# A helical minibinder against a DUF736 domain-containing protein

Our target was a DUF736 domain-containing protein from Alphaproteobacteria: MPQIGEFTRTKSGYSGRVRTLTLDVQLALVPADPSDAENAPDYRIHLGDDGDGAEVGPEVGAAWKRTGEKAGEYVSLLFDDPVFMQPIHANLFRSDADKASWSLHWNRPPRRGERE

The starting design was a 94-residue minibinder: SEEELKYEIIYLTAMRLQAILEAFENMSEKEQKENLKEVALEFAKAIFYLMKNFPNSNYAYFIIDQYEDAIKEDYPDLFEAMERRLEELEKLAQ

Predicted complex (target, then binder):
Amino acid sequence: MPQIGEFTRTKSGYSGRVRTLTLDVQLALVPADPSDAENAPDYRIHLGDDGDGAEVGPEVGAAWKRTGEKAGEYVSLLFDDPVFMQPIHANLFRSDADKASWSLHWNRPPRRGERE
Amino acid sequence: SEEELKYEIIYLTAMRLQAILEAFENMSEKEQKENLKEVALEFAKAIFYLMKNFPNSNYAYFIIDQYEDAIKEDYPDLFEAMERRLEELEKLAQ
């Protein structure tokens, strides 16, 4: 699962940059409104920087707080664009060297048949 | 950088875990039974490597969780054999 981005924990969410062969974008994870819906996202993903309410752009995806048995807390992201062949699934992990730094990794799950 | 190298090594170990799983899945049921202990050891070595070298890595433990969950669900005998080998490796390292 290669690293495709670098993020920083903000006051209420995350902000960072995604760089791939075809992408070079700034994304902001902003808290979603509370919802009783099953699997409601914890964050909405916006194009742009979350710098003090300045330049948050259009919504491009959603994110969920997850807890792995051994991994502990991480964030699962799903974002999309009309030019993508399919949405990008990625996971955001806290750096063990710097608590404020988070790395974004493109996700390819193990072969588990129809469950993914 | 040092952190980038760490993530790259974890990623390559995940690719090794994937290769072991695919090789096992491509075996016949008879071959799976005959090779269960050897495959379990290869899984355990890779998982132990992650635990030993990256004991505080959120990403490394995510990889471990992903592969343990996949094996446990689809191949419970392999999972049990792998856990036994992992416990042995941990014991020898002390």

Picture the site as a patch of strands, carrying the target's Y74, N91, F93 and H105, bordered by its N-terminus, loops around K70 and D96, and a tail rich in proline and arginine. The binder met it with helices 1 and 3.

Every structure here was modelled, and every effect on binding came from a calculation rather than an experiment. Each design was made from the best so far, the baseline, and its changes were kept only if it scored above that baseline.

## Helix 3 and the strands

We begin with N58F and Q66V. The binder's N58 hydrogen-bonded to the backbone of target A71 and R94 and lay against F93, while binder Q66 rested on target P110. The pair was a predicted loss. No reliable binding arrangement emerged; phenylalanine cannot make those side-chain hydrogen bonds, but either change could have been responsible.

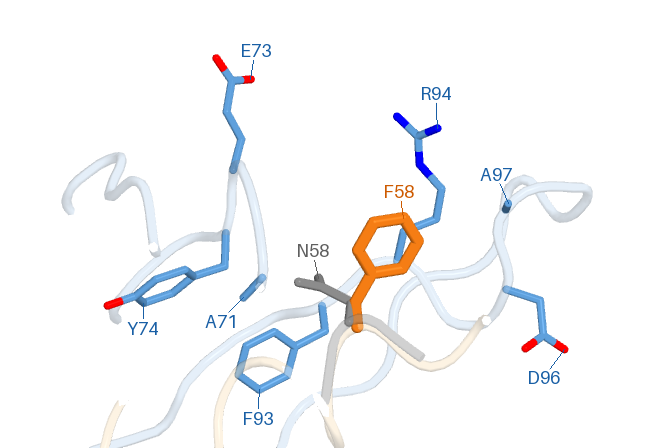
N58F, with the old side chain gray, the new one orange, and target residues including A71, F93 and R94 blue. These views use one predicted model apiece and draw its polar contacts as dashes; the description keeps to bonds found in a majority of the models.

Next came F62N and D74L. The binder's F62 sat among target M1, Y74, N91 and F93, whereas D74 only grazed target R112. This design scored below the baseline and could not be placed with confidence. Losing a well-packed ring seems the likelier cause, though it was not tested alone.

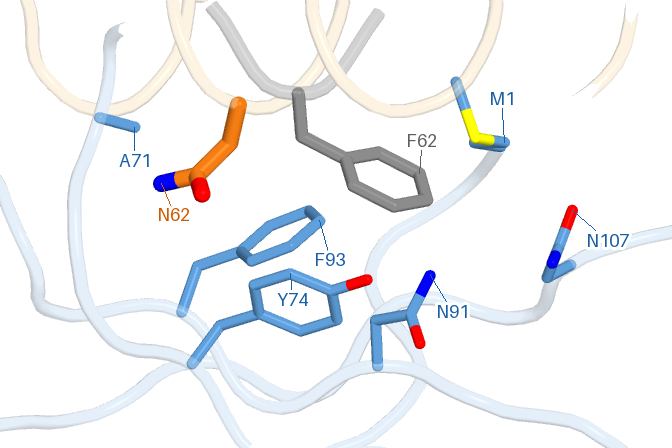
F62N beside target M1, Y74, N91 and F93.

F62H replaced the same ring, together with M82L in helix 4, where methionine had no lasting target contact. The predicted effect was neutral. Histidine still lay against target Y74 and F93 and added a hydrogen bond to N91, suggesting that a flat ring suits this position even when it is polar.

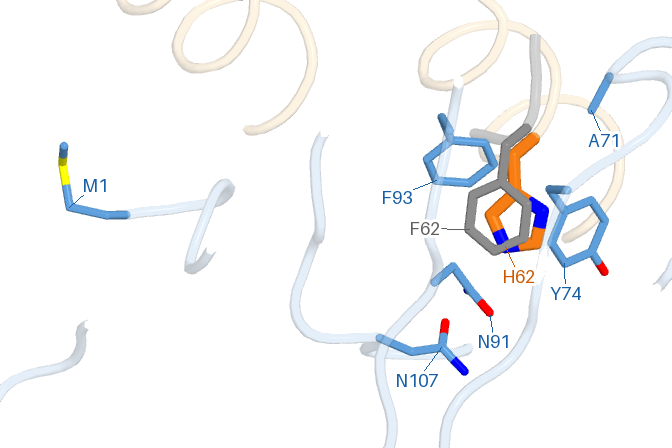
F62H beside target Y74, N91 and F93.

N58Q lengthened the amide that bonded to the backbone of target A71 and R94. This design was predicted to bind more tightly and became the baseline. Glutamine kept those bonds, reached the backbone of target E73, and packed against A71 as well as F93. Binder Y7 and S57 also gained hydrogen bonds to target D96. The extra methylene probably brought the amide within better reach of the backbone.

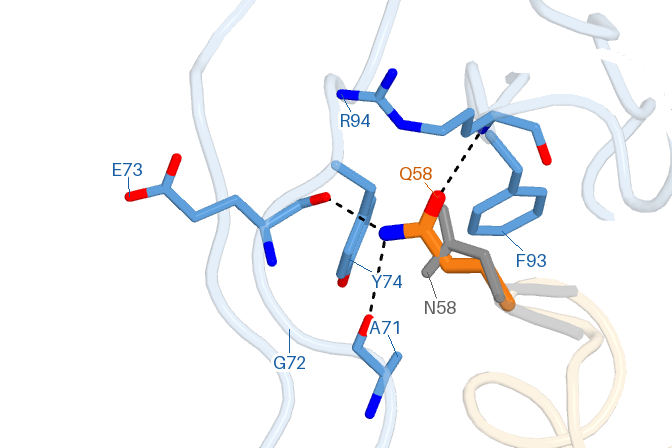
N58Q among target A71, E73, F93 and R94.

## Helix 1, the target's N-terminus and the D96 loop

K6R and Y11Q came together. In this baseline, binder K6 had no persistent partner on the target, and Y11 leaned on target P2. The result was a predicted gain, and both were carried forward. Q11 still touched P2 and R6 remained unengaged, so the contacts neither explain the gain nor assign the credit.

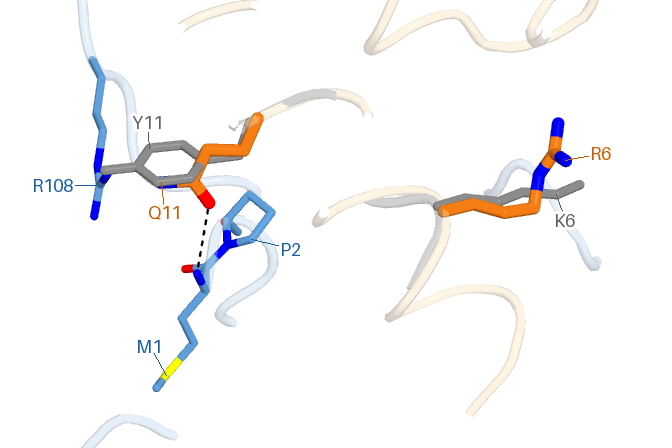
Y11Q and K6R, with target M1, P2 and R108.

The next design combined E3Q and Q11D. Binder E3 hydrogen-bonded to target S95 and the D96 backbone and touched A97; Q11 lay on target P2. Together they were predicted to be harmless. The new glutamine bonded to the A97 backbone instead, perhaps compensating, and D11 stayed against P2.

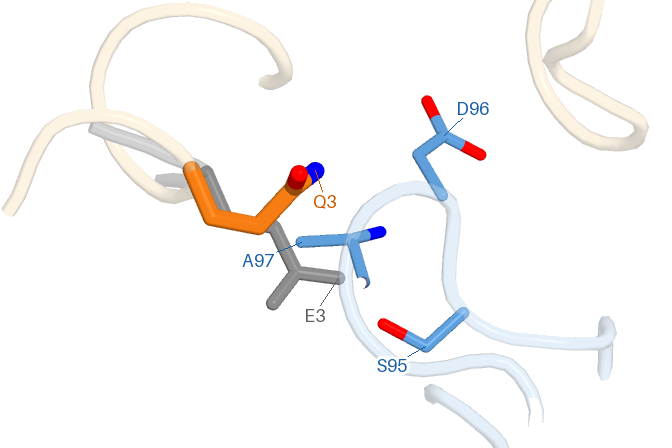
E3Q beside target S95, D96 and A97.

E8L changed a glutamate that only brushed target M1 and P2. Its predicted effect was negative. Leucine made equally little contact, leaving no clear explanation, although a greasy side chain with little to bury against may be a poor fit here.

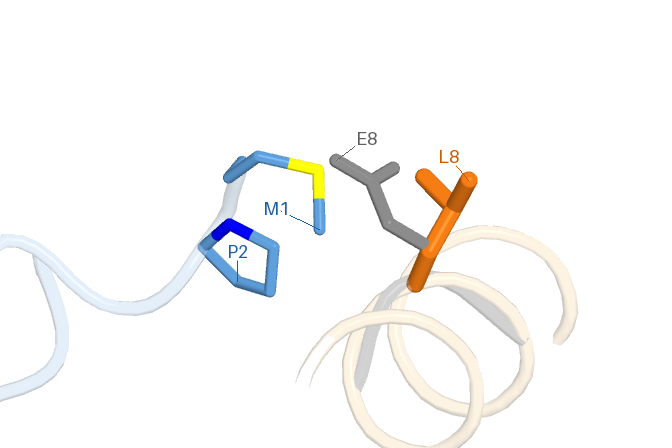
E8L near target M1 and P2.

E8S altered that same peripheral glutamate, while Y67V replaced a helix 3 ring resting on target P110. The design was predicted to bind more weakly. Neither new residue held a contact. Binder Y59 and F62 picked up target M1, but E3 and Y7 lost their bonds to the target's D96 backbone, suggesting a less favorable seating.

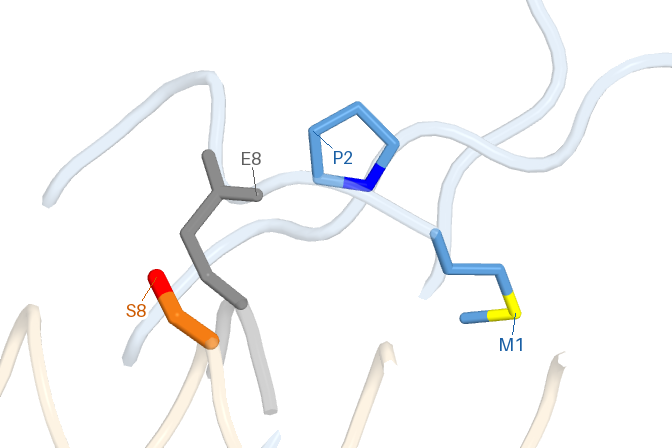
E8S near target M1 and P2.

## The rim and the arginine-rich tail

Then came R16Q and N56D. Binder R16 had no regular target contact, and N56 made a backbone hydrogen bond with target K99. The pair scored about level with the baseline. D56 kept the bond, as one might expect when the main chain is involved, and Q16 stayed uninvolved.

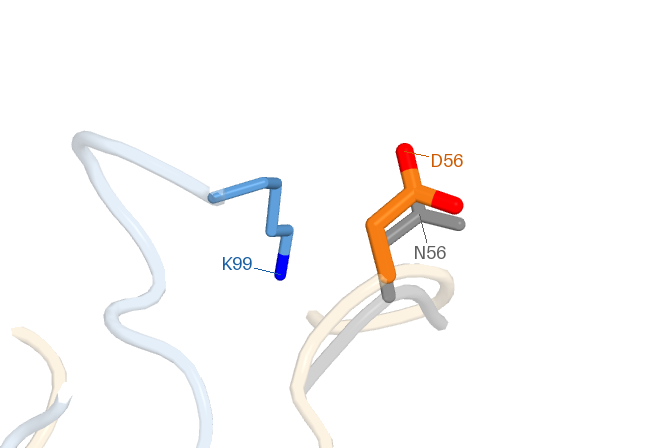
N56D beside target K99.

E29K reversed a helix 2 charge that did not engage the target. It was predicted to make little difference. Lysine found no partner either, presumably because this position lies away from the site.

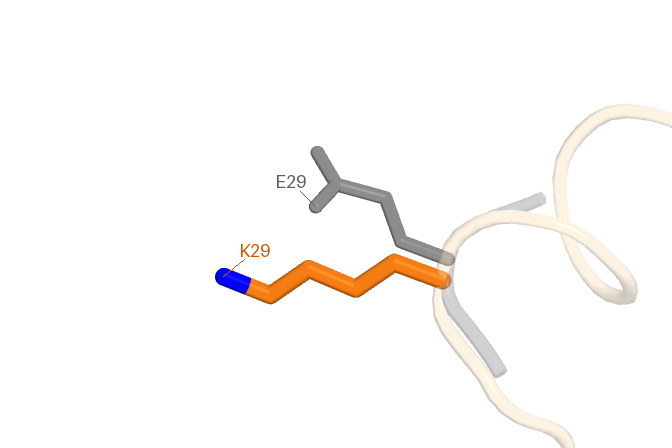
E29K, with no target residue close enough to draw.

E3Q then appeared alone, replacing the glutamate that met target S95, D96 and A97. Predicted binding was essentially unchanged. Glutamine again touched A97 and bonded to its backbone, so the negative charge seems dispensable.

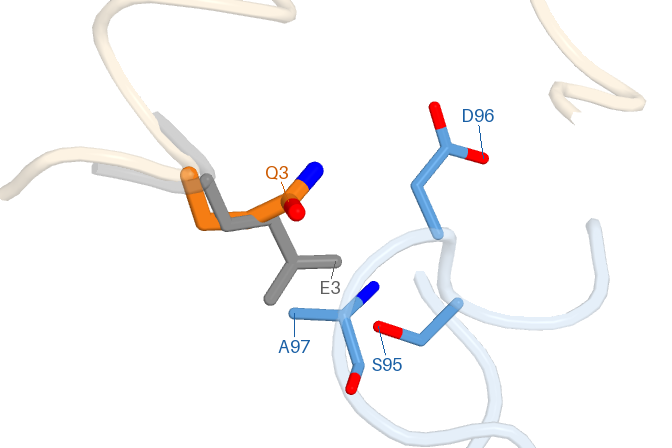
E3Q with target S95, D96 and A97.

E22D shortened a side chain that just reached target R111. There was neither a predicted gain nor a loss. Aspartate formed a salt bridge with R111, while target R112 switched from binder E25 to binder E73. Such charge pairs may be worth little on a tail that can rearrange.

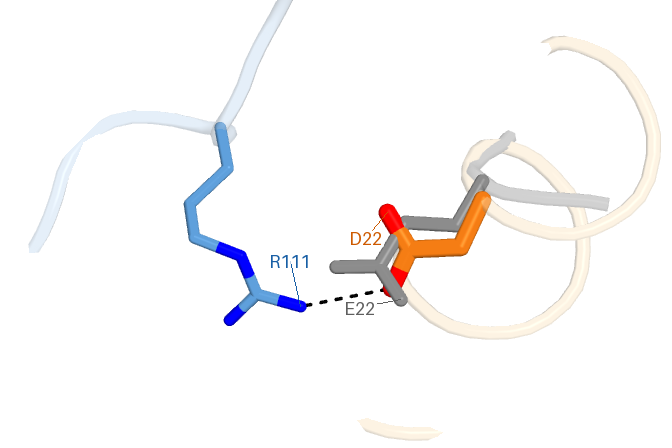
E22D beside target R111.

E25Q neutralized a residue that formed a salt bridge with target R112 and bonded to the G113 backbone. The change was predicted to be harmless. Glutamine lay against R112 and bonded to the backbone of target R111. Binder E73 took over the salt bridge, which may have offset any cost.

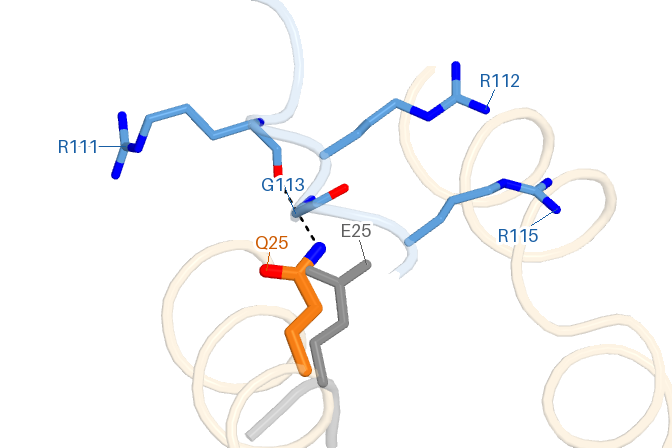
E25Q among target R111, R112 and G113.

## Helix 3 and its flanking residues

Now consider Q58R with Y75W. Binder Q58 bonded to the backbone of target A71, E73 and R94, and Y75 skimmed target R112. The predicted loss was large. Tryptophan settled against R112, but R58 lost the backbone bonds and put its positive charge near target R94. That makes arginine the likelier culprit, though the changes were not separated.

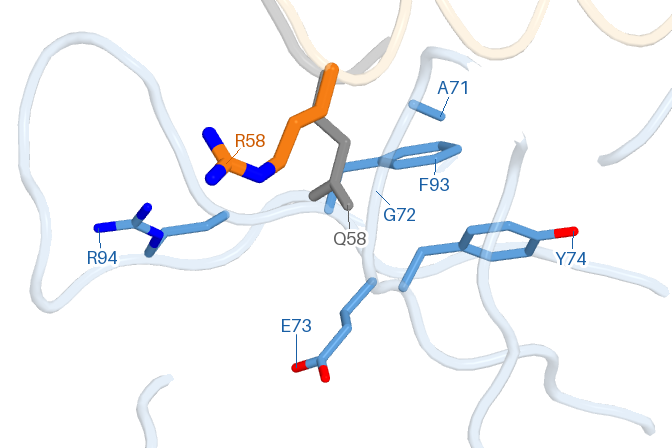
Q58R among target A71, E73, F93 and R94.

Q58Y replaced the same backbone-binding amide, and E68F replaced the salt-bridge partner of target K70. This design scored far below the baseline, with no dependable model of the complex. A bulky ring may not fit where glutamine did, and removing the charge pair could have added to the cost.

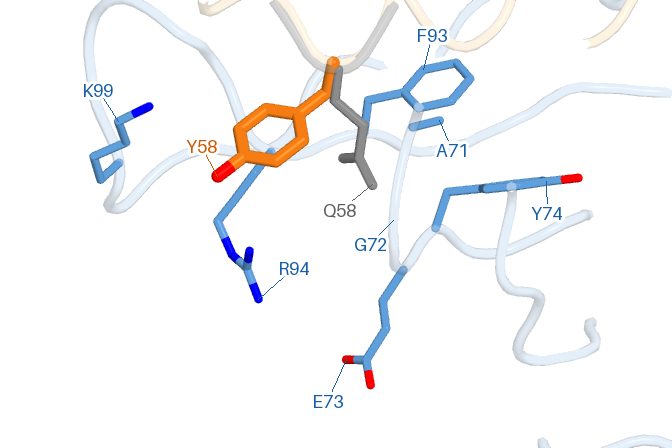
Q58Y among target A71, E73, F93 and R94.

Y7Q came with Q58N, which returned that amide to its starting length. Binder Y7 had packed against target Q3, D96, S103 and H105, hydrogen-bonding to S103 and the D96 backbone. The predicted effect was strongly negative, and the binder's placement became uncertain. Asparagine and glutamine at 58 had differed less than this earlier, so losing the tyrosine probably contributed.

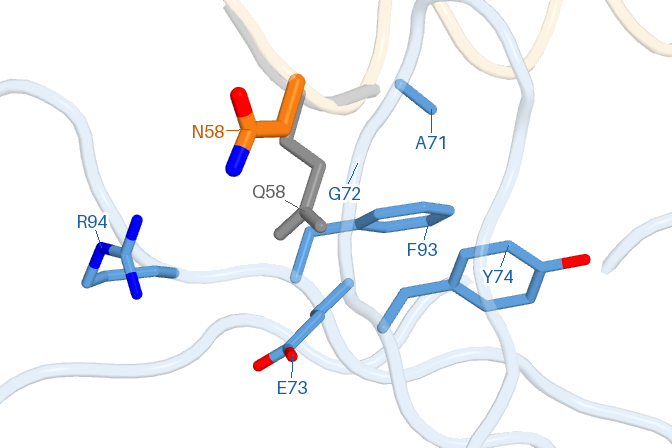
Q58N among target A71, E73, F93 and R94.

N56D returned, now with D74N. Binder N56 had its backbone bond with target K99, and D74 by this stage formed a salt bridge with target R112. The design scored much like the baseline. Both interactions disappeared while binder R6 came to rest on target D96, suggesting that neither was essential.

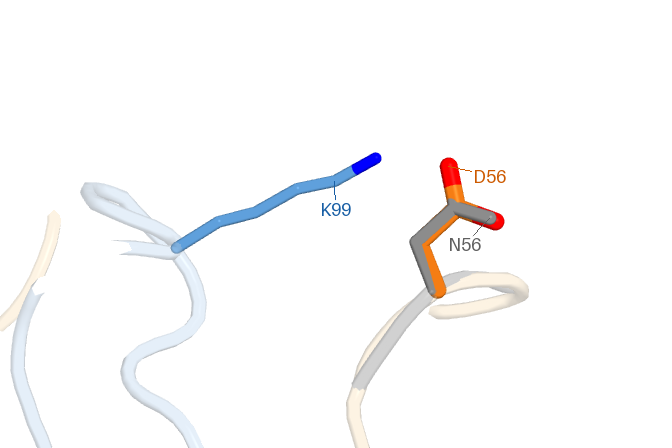
N56D near target K99.

S57R and A70Q enlarged two small residues: binder S57 hydrogen-bonded to target D96, and A70 sat against target P110. The combination was predicted to be very harmful. Neither replacement kept a stable contact, and binder E3 lost its hold on target S95, D96 and A97. One or both longer side chains may have pushed the surfaces out of register.

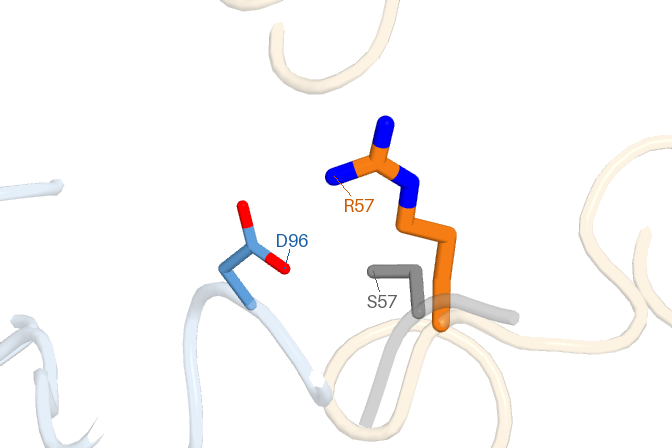
S57R near target D96.

## The whole interface

The best design carried K6R, Y11Q and N58Q, and was predicted to bind far more tightly than the start: SEEELRYEIIQLTAMRLQAILEAFENMSEKEQKENLKEVALEFAKAIFYLMKNFPNSQYAYFIIDQYEDAIKEDYPDLFEAMERRLEELEKLAQ

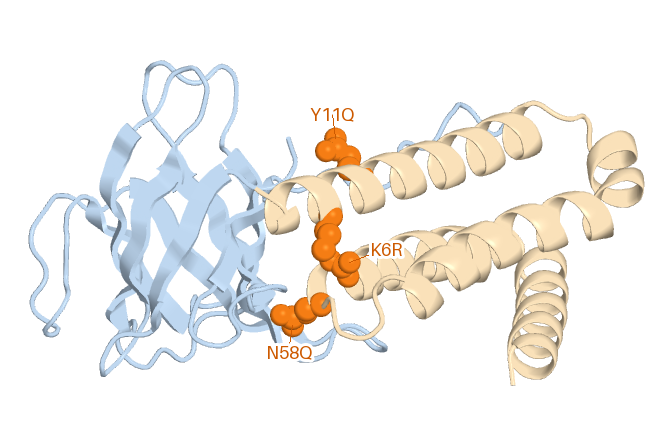
The final complex, with the target pale blue, the binder pale orange, and side chains that differ from the start as orange spheres.

So what does this target want? Most clearly, the predictions favored glutamine at binder position 58, a neutral amide long enough to reach the backbone of target A71, E73 and R94. They also favored a flat ring at 62, phenylalanine or histidine, against target Y74 and F93. Paired changes pointed, less certainly, to tyrosine at 7 against target S103 and H105, and to small residues at 57 and 70, facing target D96 and P110.

On helix 1, the predictions favored arginine at 6 together with glutamine at 11, and keeping glutamate rather than leucine at 8. Rearranging salt bridges to the target's tail made little predicted difference. The changes to avoid, though each was seen only alongside another, were an aromatic or arginine at 58, loss of the rings at 7, 62 and 67, and added bulk at 57 and 70.